# Mutations in an antibody Fv against a thioesterase family protein

The target was a thioesterase family protein from Gemmatimonadota.

Target sequence: MPLPFRVQQRVRWSDCDPLGIIWYGSYLKYFEAAEHDMMRASGLPFETLRLERGVQIPRKAFQVEFHSPAQMDELLDVECGVAKIGQTSLTFRFEAYRASDRAHRASATLTVVSVVKETMQKRPIPDWMREALHPFVIK

Starting Fv, numbered sequentially along each chain: VH: QVQLQESGPGLVKPSETLSLTCTVSGGSISSGTYLWTWIRQSPGKGLEWIGHILNPRNIDYNPSLKSRLTISIDTSKTQFSLKLSSVTAADTAIYYCVRERHGGLGSIWGQGTMVTVSS VL: DIQMTQSPSSLSASVGDRVTITCQASQDTNGWLNWYQQKPGKAPKLLIYDVDKLQTGVPSRFSGSGSGTDFTFTISSLQPEDIATYFCQHYYYYYTAFGGGTKVEIK

Every structure and binding effect described here was predicted by computation rather than measured.

## VH H102S

In terms of predicted binding, VH H102S was a step backward from the starting design, which served as the first baseline. The histidine, in CDR-H3, had rested against target F5, P135 and F136. With serine there, the Fv could not be placed reliably on the target. A small polar side chain probably left these hydrophobic residues without the cover that the ring had provided.

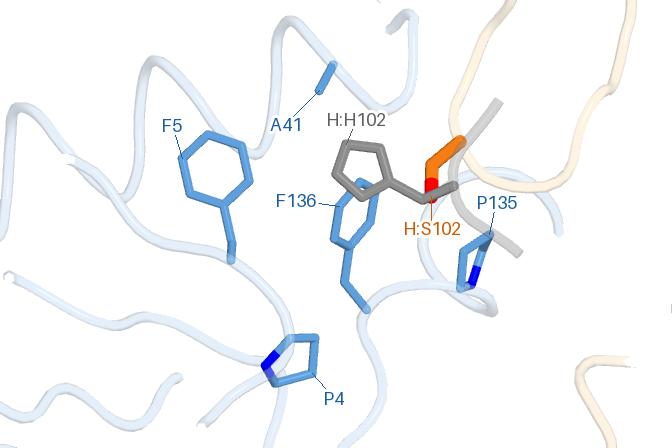
VH H102S, with the old side chain in gray, the new one in orange, and target P4, F5, A41, P135 and F136 in blue. In every panel, a dashed line is a polar contact in that particular model; the text counts only contacts that most of the models share.

## VH G32N

With VH G32N, the Fv was predicted to bind the target less strongly than the baseline. This CDR-H1 glycine had formed a backbone-to-backbone hydrogen bond with A41, in a target helix, and the mutant gave no dependable bound structure. Glycine allows close approach and unusual backbone angles, so asparagine may have crowded the site or reshaped the loop.

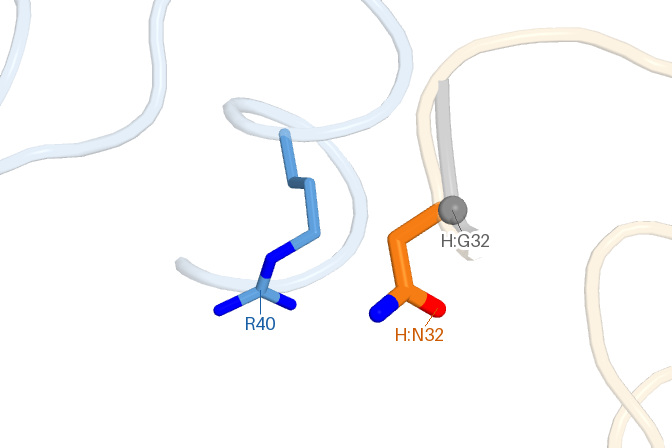
VH G32N near target R40, with the mutant laid onto the baseline's pose.

## VL Y92N

Once VL Y92N was introduced, the modelled Fv bound the target much more tightly, and this mutant became the baseline. The CDR-L3 tyrosine had lain against target M1 and P2, whereas the asparagine made no lasting contact. Other packing disappeared too: VH H102 with target P135, VL N30 with target K139, and VL Y93 with target F5.

These losses did not explain the gain. One possibility was that a bulky ring beside the target's N-terminus had kept the rest of the Fv from seating well.

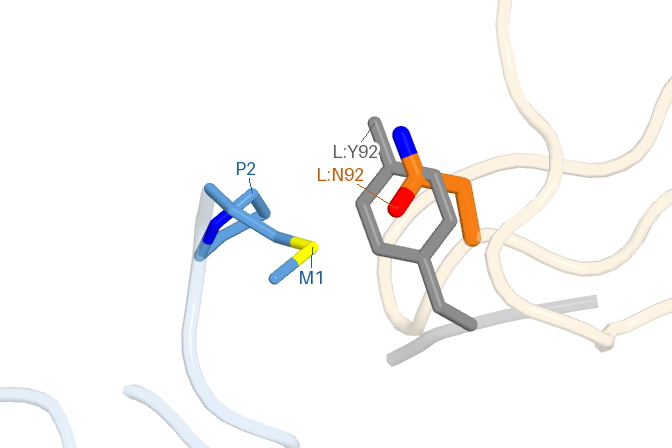
VL Y92N beside target M1 and P2.

## VL W32Y

As a binder, the VL W32Y mutant was expected to be far inferior to the baseline. The tryptophan, in CDR-L1, had leaned on K139 at the target's C-terminus, and after the mutation no convincing complex emerged. Tyrosine is also aromatic, so the loss suggested a need for the broader indole ring, which offers more surface to a long side chain such as lysine.

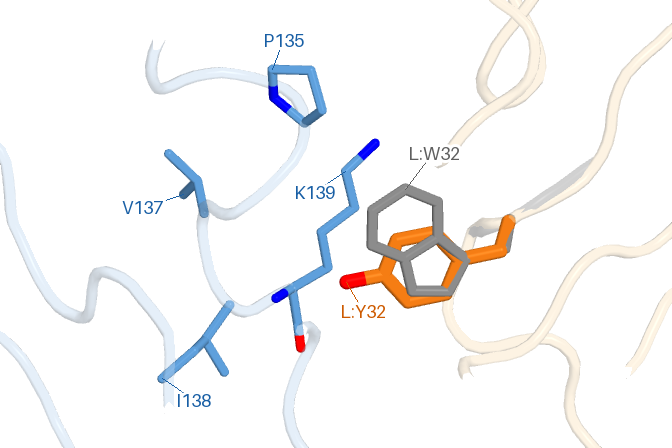
VL W32Y superimposed on the baseline's pose, with target P135, V137, I138 and K139.

## VH R101P

The takeaway for VH R101P was that predicted binding deteriorated sharply. In the baseline, this CDR-H3 arginine had hydrogen-bonded to the backbone of target A41. The proline mutant had no well-defined position on the target. Proline cannot donate a hydrogen bond and restricts its own backbone, so it may have both removed that link and displaced the neighboring VH H102.

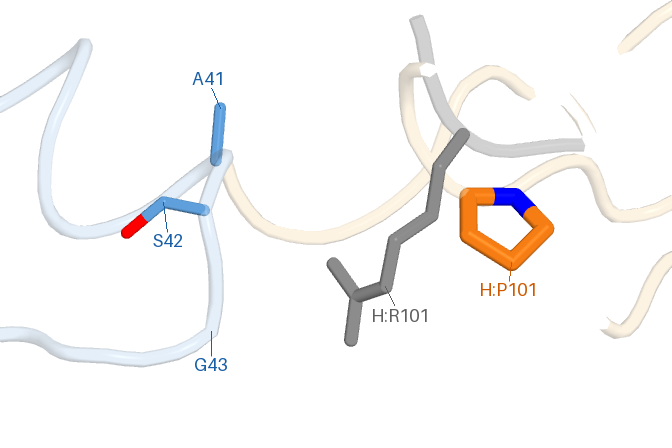
VH R101P with target A41, S42 and G43.

## VH N58F

Introduced into the baseline, VH N58F produced a large loss in computed binding. The CDR-H2 asparagine had made a hydrogen bond to the backbone of R6, in a target strand, and the mutant's docking was uncertain. An exposed strand backbone suits a compact polar partner. Phenylalanine has no side-chain group to form such a bond, and its ring may also have been too bulky.

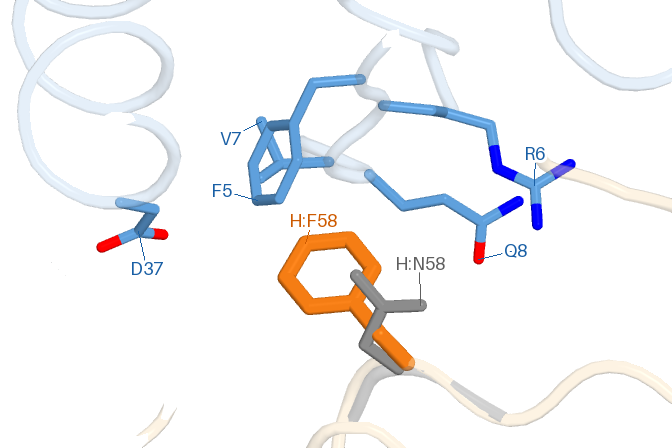
VH N58F overlaid on the baseline's pose, with target F5, R6, V7, Q8 and D37.

## VH L54Y

For predicted binding, VH L54Y was a long step backward from the baseline. The leucine in CDR-H2 had made hydrophobic contact with target F5, but the tyrosine mutant yielded no trustworthy arrangement of the partners. Although tyrosine can stack with phenylalanine, it is longer and more rigid than leucine and ends in a hydroxyl. The space beside target F5 probably suited the smaller, nonpolar residue.

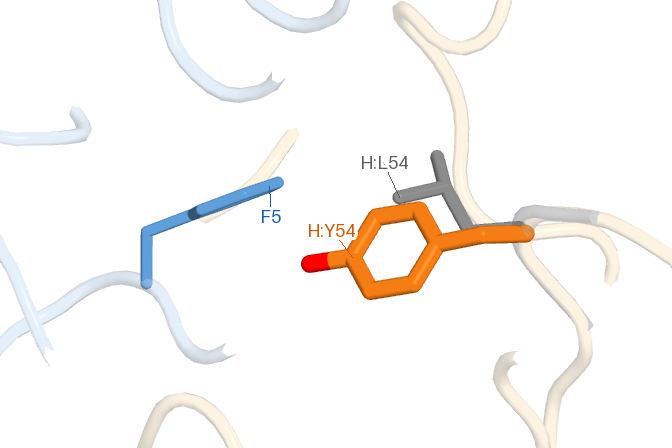
VH L54Y next to target F5, with the mutant placed in the baseline's pose.

## VL G31Y

Carrying VL G31Y, the Fv was expected to bind much less strongly than the baseline. The CDR-L1 glycine had no persistent contact with the target, and the mutant could not be docked with confidence, so the contacts offered no explanation. A large side chain here might have distorted the loop that presented the adjacent VL W32.

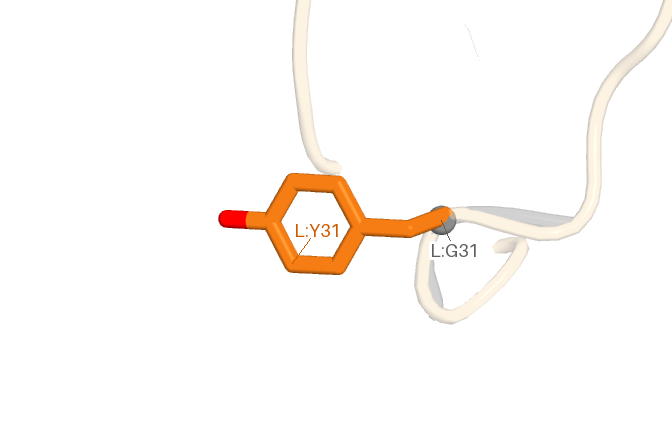
VL G31Y laid onto the baseline's pose, with no target residue close enough to be drawn.

## VH H102Y

With VH H102Y in place, the Fv was predicted to bind more tightly, and the mutation joined VL Y92N in the baseline. The CDR-H3 histidine had been touching target F5 and F136. Tyrosine kept both contacts and also reached target A41. The larger ring seemed to fill more of the hydrophobic patch formed by these strand and helix residues, which fitted the earlier loss with serine.

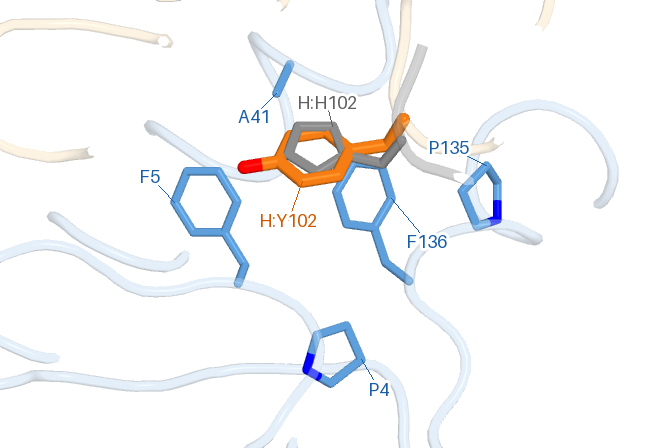
VH H102Y among target P4, F5, A41, P135 and F136.

## VH R57Y

In modelled binding, VH R57Y made the Fv far inferior to the baseline. This CDR-H2 arginine had lain along target V7, hydrogen-bonded to the backbone of target Q8, including through its own backbone, and formed a salt bridge with target D37. No reliable binding mode was found with tyrosine. A neutral ring could not keep the salt bridge, and it probably disturbed the pairing with the strand as well.

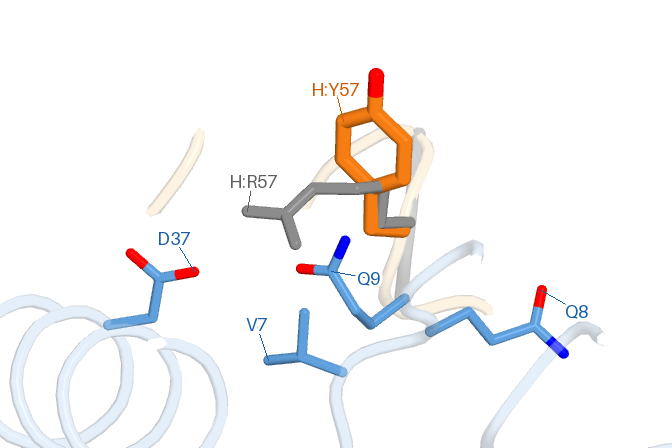
VH R57Y with target V7, Q8, Q9 and D37.

## VL Y93M

The upshot of VL Y93M was that computed binding declined. Both the original CDR-L3 tyrosine and the methionine sat against target P4, so no change of partner accounted for the result. Aromatic rings often stack favorably on proline, and a flexible methionine may have made a poorer version of the same contact.

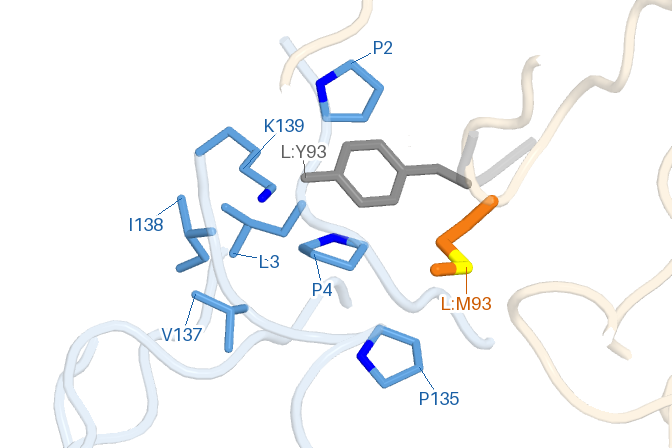
VL Y93M with target P2 to P4, P135 and V137 to K139.

## VH R57D

Placed in the baseline, VH R57D caused a large drop in predicted binding. The arginine had engaged target V7, Q8 and D37, while the aspartate mutant settled into no clear orientation. The mutation put a short, negative side chain where a long, positive one had paired with target D37, making repulsion plausible. Since neutral tyrosine had also fared badly, the shared cause was more likely the loss of arginine's own interactions.

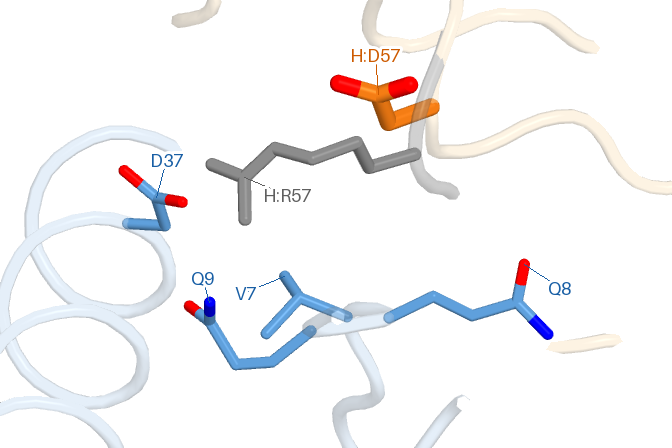
VH R57D alongside target V7, Q8, Q9 and D37.

## VH N58P

In terms of computed binding, VH N58P was a major setback relative to the baseline. Proline could not reproduce the asparagine's hydrogen bonding to the backbone of target R6, and the mutant's placement was unresolved. It may also have bent CDR-H2 next to VH R57. Together with the phenylalanine result, this pointed to a need for a hydrogen-bonding residue at VH position 58.

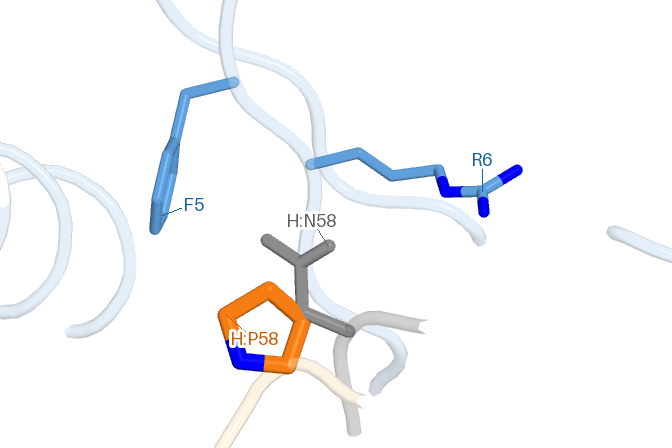
VH N58P near target F5 and R6.

## VH I59Q

When the baseline was given VH I59Q, it was predicted to bind less strongly. Isoleucine and glutamine at this CDR-H2 position both only grazed target R6, leaving the decline unexplained by contacts. The branched, hydrophobic isoleucine may have helped position its neighbors, VH N58 and VH D60, which both engaged target R6.

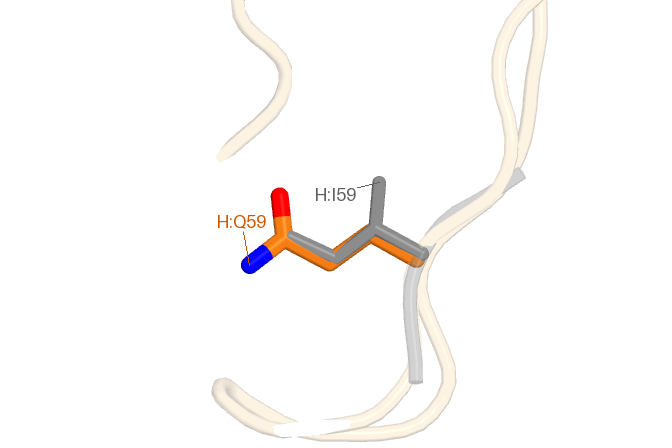
VH I59Q, with no target residue near enough to be shown.

## VH Y102I

Once VH Y102I was made, the modelled Fv bound much more loosely than the baseline. The tyrosine had spanned target F5, A41 and F136, and no credible complex was obtained with isoleucine. Hydrophobicity alone therefore appeared insufficient at this CDR-H3 position. A short, branched side chain probably lacked the reach and flat face needed against the target's phenylalanines.

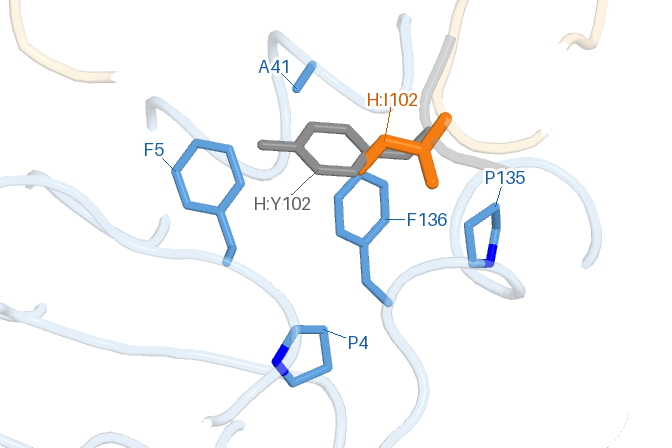
VH Y102I with target P4, F5, A41, P135 and F136.

## VH T33R

VH T33R was predicted to make the Fv a better binder than the baseline, and it was carried forward with VL Y92N and VH H102Y. The CDR-H1 threonine had only brushed target R40 and A41. Arginine instead settled against G43, in the target loop just past that helix, and elsewhere VL Y93 gained contact with target L3. No salt bridge to the new arginine appeared, so its length may have mattered more than its charge.

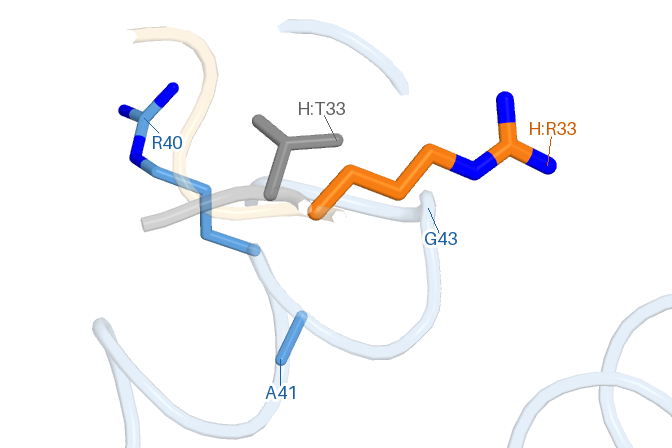
VH T33R beside target R40, A41 and G43.

## VH Y102K

Introduced into the updated baseline, VH Y102K produced a large loss in expected binding. Where tyrosine had covered target F5, A41 and F136, lysine left the bound geometry in doubt. Lysine is long, but it has no ring, and burying its charge among nonpolar residues would be costly. As with serine and isoleucine, the result suggested that this CDR-H3 position needed an aromatic side chain.

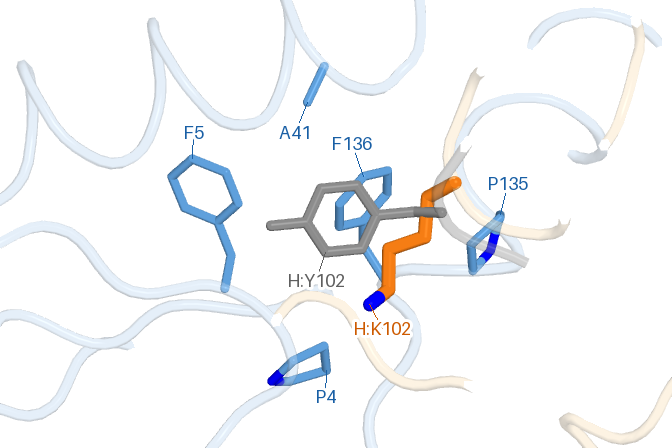
VH Y102K near target P4, F5, A41, P135 and F136.

## The design with VH T33R, VH H102Y and VL Y92N

The best design combined VH T33R, VH H102Y and VL Y92N. It was predicted to bind far better than the starting Fv, although confidence in its modelled interface was only moderate.

Final sequence: VH: QVQLQESGPGLVKPSETLSLTCTVSGGSISSGRYLWTWIRQSPGKGLEWIGHILNPRNIDYNPSLKSRLTISIDTSKTQFSLKLSSVTAADTAIYYCVRERYGGLGSIWGQGTMVTVSS VL: DIQMTQSPSSLSASVGDRVTITCQASQDTNGWLNWYQQKPGKAPKLLIYDVDKLQTGVPSRFSGSGSGTDFTFTISSLQPEDIATYFCQHYNYYYTAFGGGTKVEIK

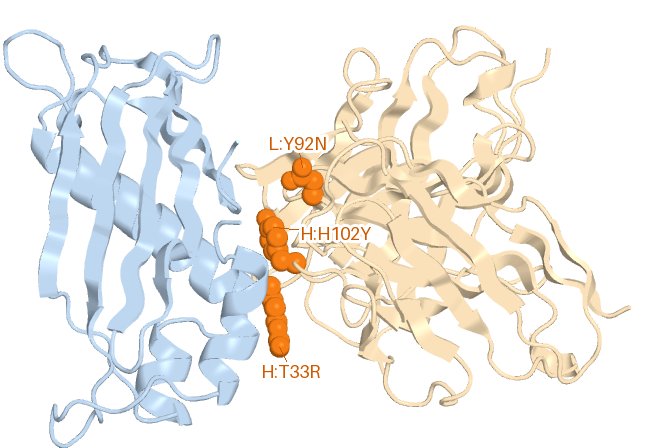
The whole final complex, with the target in pale blue, the Fv in pale orange, and the side chains that differed from the start as orange spheres.

## What the predictions favored for this target

On the hydrophobic patch of target F5, A41 and F136, the predictions favored an aromatic ring at VH position 102, with tyrosine ahead of histidine. At VH position 54, which also met target F5, they preferred compact leucine to tyrosine.

Along the target strand from R6 to Q8, they favored polar CDR-H2 residues. VH R57 and VH N58 hydrogen-bonded to the strand's backbone, and the arginine also paired with target D37. Isoleucine was preferred to glutamine at VH position 59. VH D60 formed a salt bridge with target R6, but its contribution was never tested by mutation.

Around target A41 and G43, the preferred residues were glycine at VH position 32, for backbone pairing, and the long side chain of arginine at VH position 33. Arginine was also favored over proline at VH position 101, although its earlier hydrogen bond was not among the final contacts.

At the target's termini, the predictions favored tryptophan at VL position 32, against target P135 and K139, and tyrosine at VL position 93, against target L3 and P4. VL Y94, also untested, contacted target P2, L3 and R6. At VL position 92, small polar asparagine did far better than tyrosine despite having no stable partner.

The changes to avoid, according to the predictions, were removing the ring at VH position 102 or VL position 93, shrinking VL W32, and giving up the hydrogen bonding of VH N58 or the charge and reach of VH R57. They also weighed against proline at VH positions 58 and 101, and against larger residues in place of VH G32 and VL G31.